# Mutating an antibody Fv against a bacterial GIY-YIG nuclease family protein

The starting design is an antibody Fv that sits across helices and neighbouring loops of its target, a bacterial GIY-YIG nuclease family protein.

Target sequence: MNIIFDEHEFSLPTRIAEWEPPKKPGLYVILKADLSSSPIPLKPIYFGQTRNFAERGFLKSHENYKYWVKEAGSEDSIFIAIYIMLGSIEEERKTMEDDLIAKYRPVCN

Starting design: VH: QVKLVESGGGVVQPGRSLRLSCEASGFSVSTSYMHWVRQAPGKGLEWVAVIAGPKGYIYYADSVKGRFTISRDNSKNTVFMQMDSLRAEDTAVYYCHRLEKREGTILDYWGQGTLVTVSS VL: DIQMTQSPSTLSASVGDRVTITCRASQFIYGNLAWYQQKPGKAPKLLIYKIDNLQSGVPSRFSGSGSETHFTLTISSLQPDDVATYYCQESVKMPVTFGQGTKVEIK

Folding the sequences together gives this model.
């Protein structure tokens, strides 16, 4: 089941350890378990953007990675979902990212 | 070059209204995170309000909620704060503040402030 | 809301002294800690962001450290130009919270 943020359909959430990054631009959301969330029991803790999901690797070099681990409880408890934006420029991706951050106010941004 | 210029401050009686303006240059307010921060004479900094992102999500400090209204006019590249039902404790220098976190950096810009004095 | 508590409220030191200001957050702030310098009649100026990153144009005698909820601003050798009030700020999410300030004076 794909996850929806601000009427945008992100991919099915996947554990970050099992995630295979596509060579495509777009937005990503880092998620943790949250039993109060519906219909999917996950809540956003970070939104980001990239010109190439594969360029970032497994995100372990991200400056906020240690905060994602702390908030989720372990590396194995971190989930990711993506929104592919073929042909997008950086300004378009940052504009959407800024709205998502302003709306959801994730703790790790 | 990024610049923020506040205006609209002055001396008013309690219960009256003022409208502050913050004119921006070097970037667009329409997609930015724009805050008001105030400082009472001899006191510290107090965050007041924000209008954030392209859709303009708005949040207020509890001390001003219901009395102050933040807005923006993208054609003028200007952020406003309508301040109604002013009280003596609203006396402060009001700063326009751009604060946007980016991966590996931060966008942090301040105006020089405009003084609001609420006195009978 | 997050409470930010600075100490000391006022600090008096000699030129050349090492100066340390502390800031405590009431909860975890995910590294979203900044330090500002404010001189009388001026807007605040960003010194340090994300705990320990020195802003461009800020003298290298300024440094930041800390983790979780306890943070420190250090001036390695106090200069006359450093007479100012210093604020810590958290920006985890809106609203943003400032510490109450620390006034630094020369003896």
């Amino acid at each position: 089941m794909n996850i929806i943020f601000d009427e945008h359909e992100f991919s099915l959430p996947t554990r970050i350890a099992e995630w295979e990054p596509p060579k495509k631009p777009g937005l990503y959301v880092i998620l943790k378990a949250d039993l109060s969330s519906s219909p999917i029991p996950l809540k956003p803790i970070y939104f980001g953007q990239t010109r190439n999901f594969a360029e970032r690797g497994f995100l372990k070099s991200h400056e906020n990675y240690k905060y994602w681990v702390k908030e989720a409880g372990s590396e194995d408890s971190i989930f990711i979902a993506i929104y592919i934006m073929l042909g997008s420029i950086e300004e378009e991706r940052k504009t959407m990212e800024d709205d998502l951050i302003a709306k959801y106010r994730p703790v790790c941004n | 070059q990024v610049k923020l210029v506040e205006s609209g401050g002055g001396v008013v009686q309690p219960g009256r209204s003022l409208r502050l303006s913050c004119e921006a240059s070097g970037f667009s307010v329409s997609t930015s995170y724009m805050h008001w921060v105030r400082q009472a004479p001899g006191k510290g900094l107090e965050w007041v309000a924000v209008i954030a992102g392209p859709k303009g999500y708005i949040y207020y400090a509890d001390s001003v909620k219901g009395r102050f209204t933040i807005s923006r006019d993208n054609s003028k590249n200007t952020v406003f704060m309508q301040m109604d039902s002013l009280r003596a404790e609203d006396t402060a220098v009001y700063y326009c503040h751009r604060l946007e976190k980016r991966e590996g950096t931060i966008l942090d810009y301040w105006g020089q402030g405009t003084l609001v004095t609420v006195s009978s | 809301d997050i409470q930010m508590t600075q100490s000391p409220s006022t600090l008096s030191a000699s030129v050349g002294d090492r100066v340390t200001i502390t800031c405590r957050a009431s909860q975890f702030i995910y590294g979203n800690l900044a330090w500002y310098q404010q001189k009388p009649g001026k807007a605040p100026k960003l010194l340090i962001y994300k705990i320990d990153n020195l802003q461009s144009g800020v003298p290298s005698r300024f440094s930041g450290s800390g983790s979780e909820t306890h943070f420190t601003l250090t001036i390695s050798s106090l200069q006359p130009d450093d007479v100012a009030t210093y604020y810590c700020q958290e920006s985890v999410k809106m609203p943003v919270t400032f510490g109450q300030g620390t006034k630094v004076e020369i003896k």

Numbering is sequential along each chain. Heavy CDR-H1 and CDR-H2 lie along the target helix bearing D98, D99 and A102. Light CDR-L1 covers target Y67 and E71, while both chains meet target R105.

Every binding verdict here, like every structure, comes from computation rather than measurement. Each candidate is compared with the template, the best design so far, from which it is made.

## Light Q55E

Problem: After light Q55E, does the Fv bind more or less avidly?

Solution: More avidly, the prediction suggests. Neither residue at this CDR-L2 position keeps steady contact with the target, so the benefit is presumably indirect. Elsewhere, heavy Y59 gains a hydrogen bond to the target K103 backbone, although heavy E103 approaches the similarly charged target E63. This candidate becomes the template.

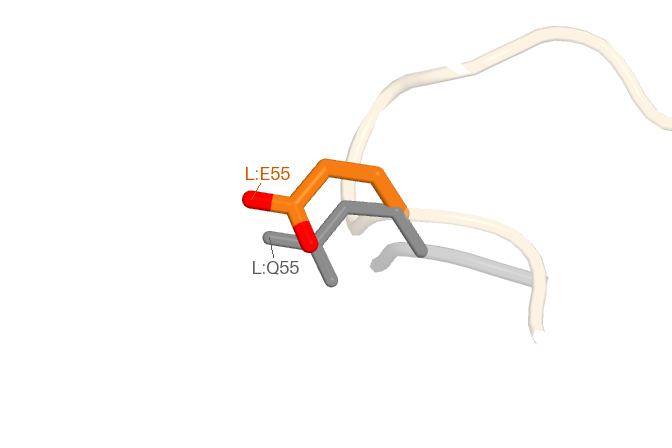
Light Q55E, old side chain gray and new orange, with no target residue (blue in close-ups) near enough to draw. Only one of the repeated predictions is pictured each time, with dashes for its possible hydrogen bonds; the text counts only contacts that most of the models share.

## Heavy Y59R

Problem: Which way does predicted affinity move with heavy Y59R?

Solution: Sharply downward. In CDR-H2, the tyrosine hydrogen-bonds to the backbone of target A102 and K103, and both bonds to and rests against target R105. Arginine still touches R105 but loses these bonds and brings positive charges together. The template stands.

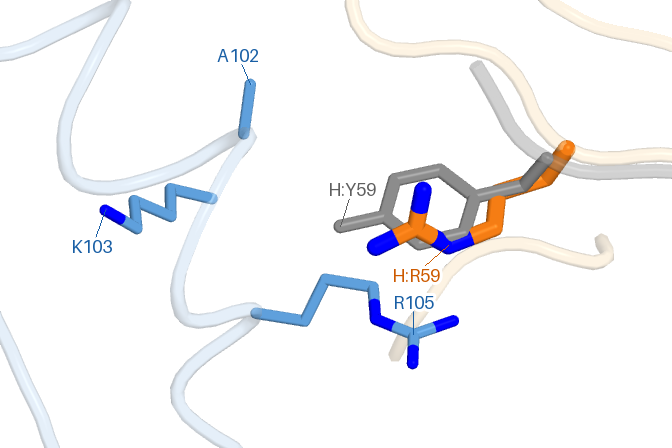
Heavy Y59R with target A102, K103 and R105.

## Light I51W

Problem: How does light I51W alter the interaction?

Solution: The modelled interaction is diminished. Isoleucine and tryptophan alike only graze target Y67 from CDR-L2, so the contacts do not explain the decline. The template keeps isoleucine.

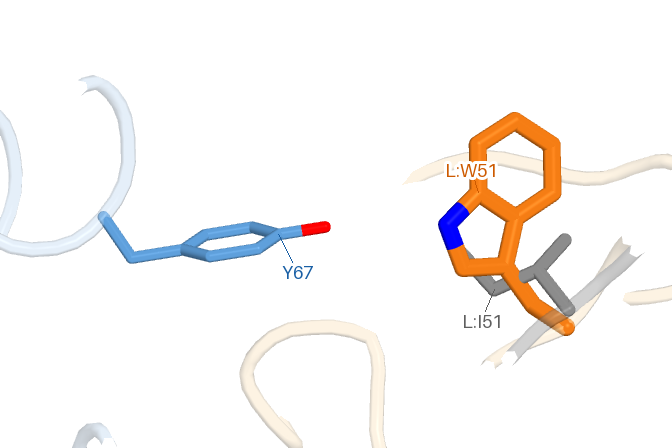
Light I51W with target Y67.

## Heavy Y59F

Problem: What is the effect of heavy Y59F on binding?

Solution: Very unfavourable: predicted binding suffers greatly. The ring still lies against target R105, but the hydrogen bonds to target A102, K103 and R105 disappear. Since phenylalanine lacks only the hydroxyl, that group appears crucial. Tyrosine stays.

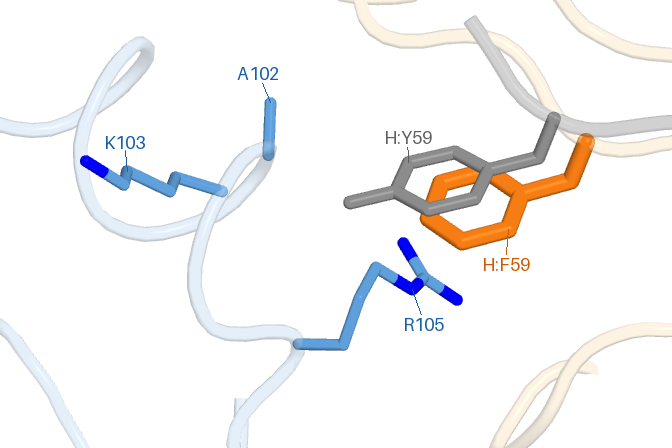
Heavy Y59F with target A102, K103 and R105.

## Heavy Y33A

Problem: Is heavy Y33A an upgrade?

Solution: No, a predicted downgrade. This CDR-H1 tyrosine leans on target D98 and A102 and hydrogen-bonds to their backbone, whereas the short alanine makes no lasting contact. Heavy Y59 and light K93 and M94 also lose interactions with target R105, suggesting that the ring steadies the wider interface. The mutation is dropped.

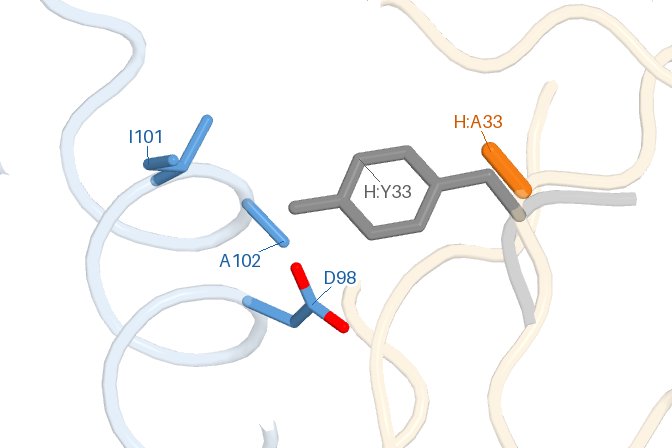
Heavy Y33A with target D98, I101 and A102.

## Light G31S

Problem: Does light G31S improve complementarity at the interface?

Solution: No, computed binding worsens. Serine presses against target Y67, which glycine only brushes, but its CDR-L1 neighbour, light Y30, loses its packing against target E71. Even a small side chain may crowd this spot. Glycine remains.

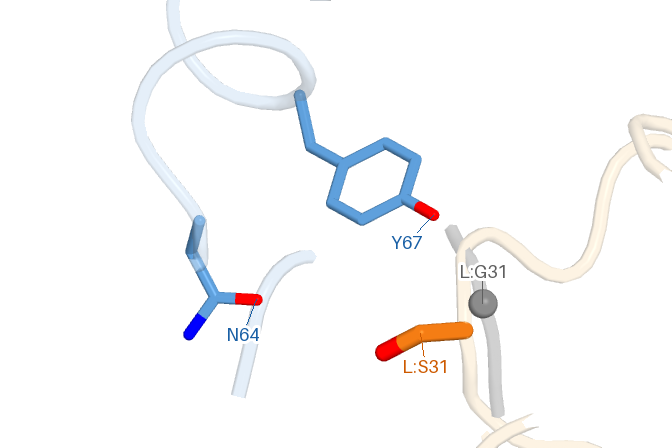
Light G31S with target N64 and Y67.

## Light Y30V

Problem: After light Y30V, does the Fv bind more or less avidly?

Solution: Far less avidly, by prediction. Tyrosine nestles among target Y67, E71, V107 and C108 and hydrogen-bonds to E71. With valine, the Fv cannot be placed reliably, so its contacts are unknown. A short, nonpolar side chain probably cannot span this patch. The template is unchanged.

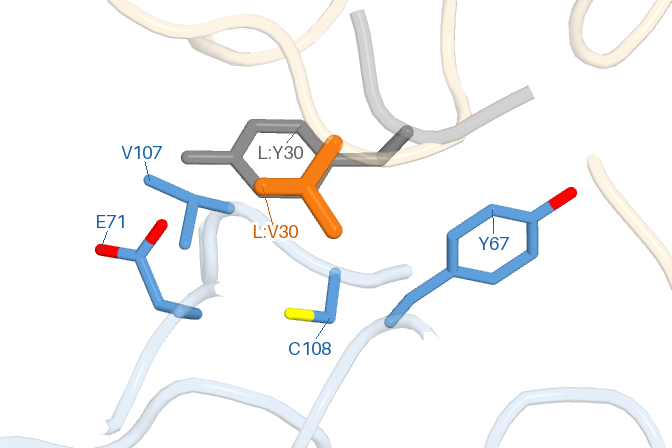
Light Y30V with target Y67, E71, V107 and C108.

## Heavy Y59N

Problem: Where does predicted affinity go with heavy Y59N?

Solution: Steeply downward. Asparagine only skims target R105 and makes none of tyrosine's hydrogen bonds, while light V92 loses contact with target V107. Polarity without reach seems insufficient, and tyrosine is retained.

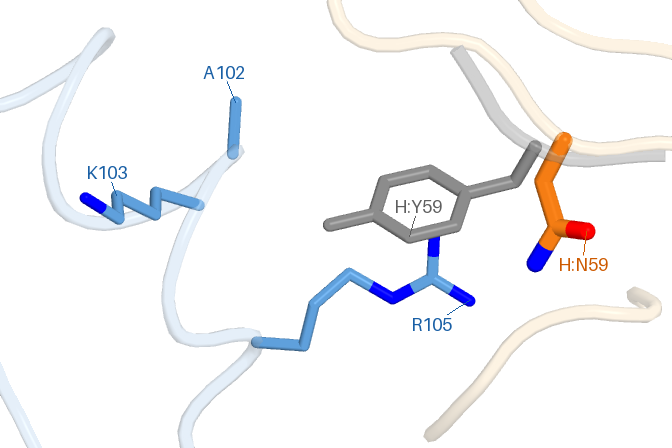
Heavy Y59N with target A102, K103 and R105.

## Heavy K55R

Problem: How does heavy K55R change the interaction?

Solution: It is greatly diminished in the model. Arginine preserves this CDR-H2 lysine's salt bridge to target D6 and its backbone hydrogen bond to target D99, but no longer fits closely against D6. Nearby, heavy Y57 leaves target D99, and heavy Y59 loses hydrogen bonds to target K103 and R105. The broader charged group may unsettle the loop. Lysine stays.

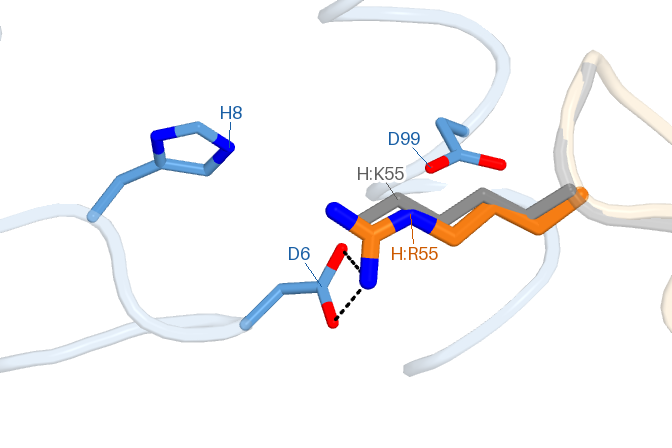
Heavy K55R with target D6, H8 and D99.

## Light K50L

Problem: What effect does light K50L have on binding?

Solution: A strongly unfavourable one, as computed. Lysine in CDR-L2 forms a salt bridge with target E63, which uncharged leucine cannot supply. That loss is a plausible cause, though the candidate yields no trustworthy binding arrangement to inspect. The template stands.

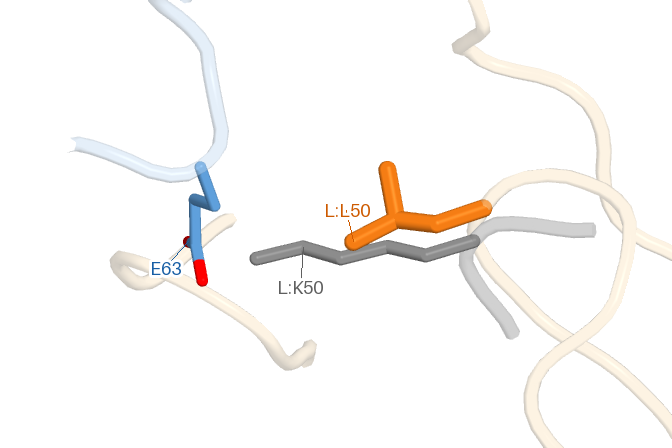
Light K50L with target E63.

## Heavy R102D

Problem: Is heavy R102D an upgrade?

Solution: No, it is modelled as a downgrade. In the template, this CDR-H3 arginine only grazes target E63 and D98. Aspartate gains a salt bridge to target K94, while heavy E103 loses contact with target E63. Extra negative charge near target D98 may outweigh the new bridge. Arginine is kept.

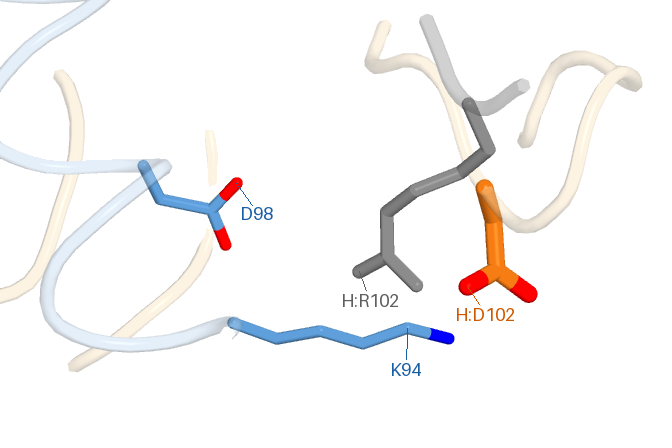
Heavy R102D with target K94 and D98.

## Heavy Y59T

Problem: Does heavy Y59T improve the fit to the target?

Solution: No, predicted binding is far worse. Threonine touches and hydrogen-bonds to target R105 but misses the backbone of target A102 and K103. Arginine, phenylalanine and asparagine miss it too, and all four cost heavy Y57 its contact with target D99. Reaching that backbone therefore seems to be what sets tyrosine apart, and it stays.

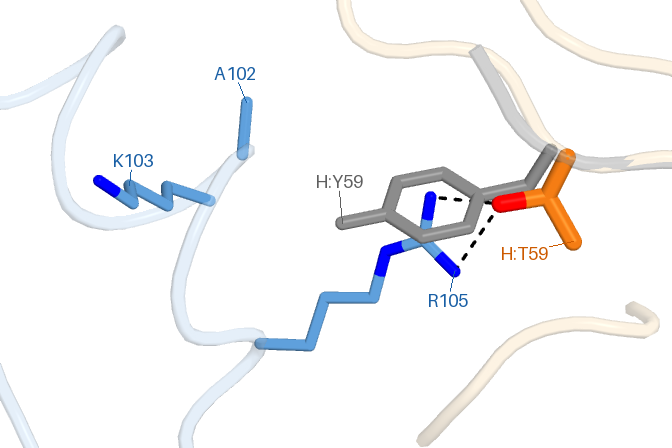
Heavy Y59T with target A102, K103 and R105.

## Heavy E100Q

Problem: After heavy E100Q, is the target bound more or less avidly?

Solution: More avidly, according to the prediction. Glutamate in CDR-H3 holds a negative charge close to target D98. Glutamine, similar in size but neutral, hydrogen-bonds to D98 instead, likely turning repulsion into attraction. Heavy E103 loses its packing against target E63, but the mutation joins the template.

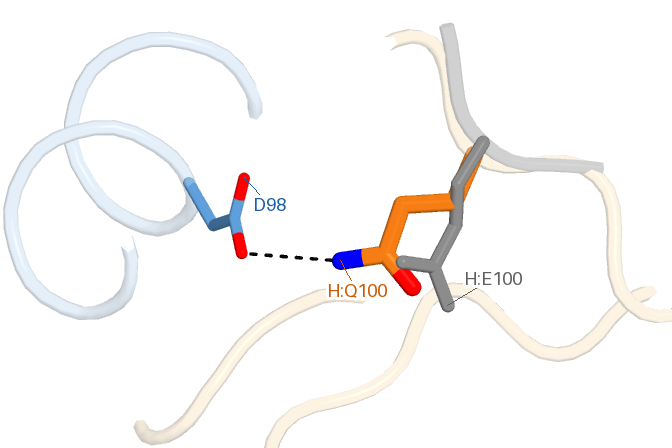
Heavy E100Q with target D98.

## Light I51V

Problem: Which way does expected affinity move with light I51V?

Solution: Hardly anywhere. The smaller valine gives up isoleucine's glancing touch on target Y67, which apparently contributes little. The template keeps isoleucine.

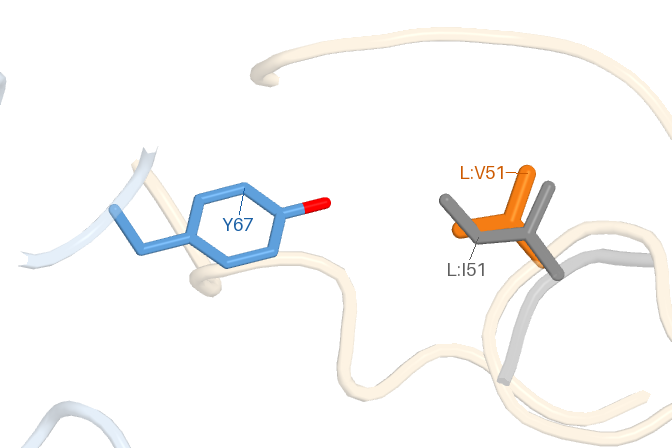
Light I51V with target Y67.

## Light P95T

Problem: How does light P95T alter the interaction?

Solution: The predicted interaction is enhanced. Neither residue holds a steady target contact, but in the same CDR-L3 loop, light K93 now meets target V107 and light M94 meets target I101. Heavy T31 also reaches target T95. In exchange, heavy Y33 loses its hydrogen bond to target A102, and heavy Y57 its contacts with target D6 and D99. Removing the rigid proline may let the interface resettle. The mutation is carried forward.

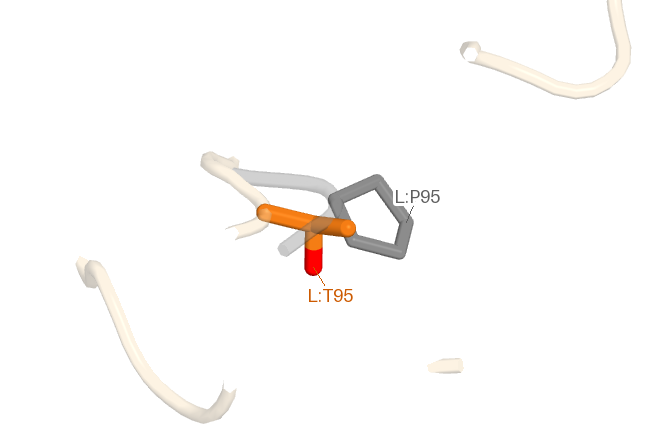
Light P95T, with no target residue near enough to draw.

## Heavy G53F

Problem: What does heavy G53F do to binding?

Solution: The effect is unfavourable: modelled binding suffers. Glycine in CDR-H2 just brushes target D99, while phenylalanine lies against target T95 and D98. Light K93 gains a backbone hydrogen bond to target R105, but heavy T31 leaves target T95, light M94 leaves target I101, and heavy R102 loses a salt bridge to target E91. The ring seems to displace more than it adds. Glycine remains.

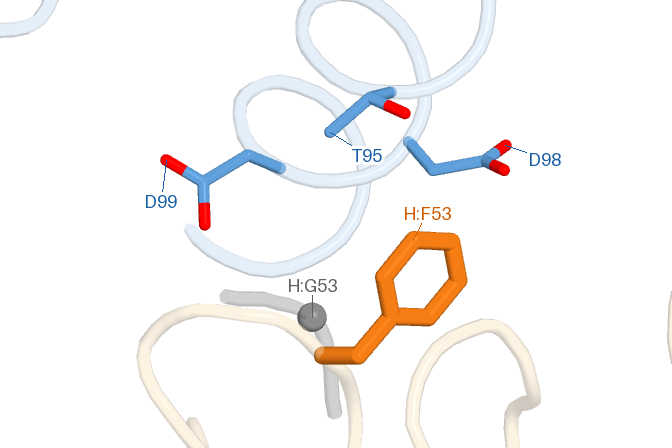
Heavy G53F with target T95, D98 and D99.

## Light Q55E, heavy E100Q and light P95T together

The best design carries these three mutations. It is predicted to bind far better than the start, with a confidently modelled interface.

Final design: VH: QVKLVESGGGVVQPGRSLRLSCEASGFSVSTSYMHWVRQAPGKGLEWVAVIAGPKGYIYYADSVKGRFTISRDNSKNTVFMQMDSLRAEDTAVYYCHRLQKREGTILDYWGQGTLVTVSS VL: DIQMTQSPSTLSASVGDRVTITCRASQFIYGNLAWYQQKPGKAPKLLIYKIDNLESGVPSRFSGSGSETHFTLTISSLQPDDVATYYCQESVKMTVTFGQGTKVEIK

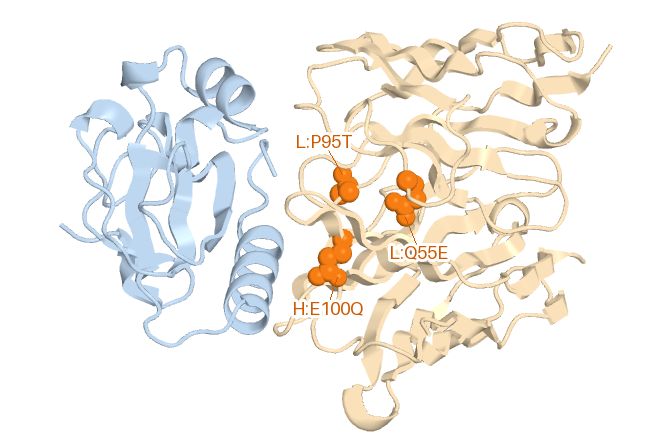
The final complex, target pale blue and Fv pale orange, with side chains that differ from the start as orange spheres.

## What this target wants

The predictions favour tyrosines that combine packing with hydrogen bonding: heavy Y33 and Y59 along the target's D98–R105 stretch, and light Y30 beside target Y67 and E71. They favour lysines at light 50 and heavy 55, facing target E63 and D6, and a neutral hydrogen-bonding side chain at heavy 100, facing target D98. Glutamate at light 55 and threonine at light 95 appear to help indirectly.

They disfavour acids at heavy 100 and 102, and the larger residues tried in place of glycine at light 31 and heavy 53. Even conservative swaps that disturb the hydrogen bonds of CDR-H2, such as heavy Y59F and K55R, are predicted to be costly.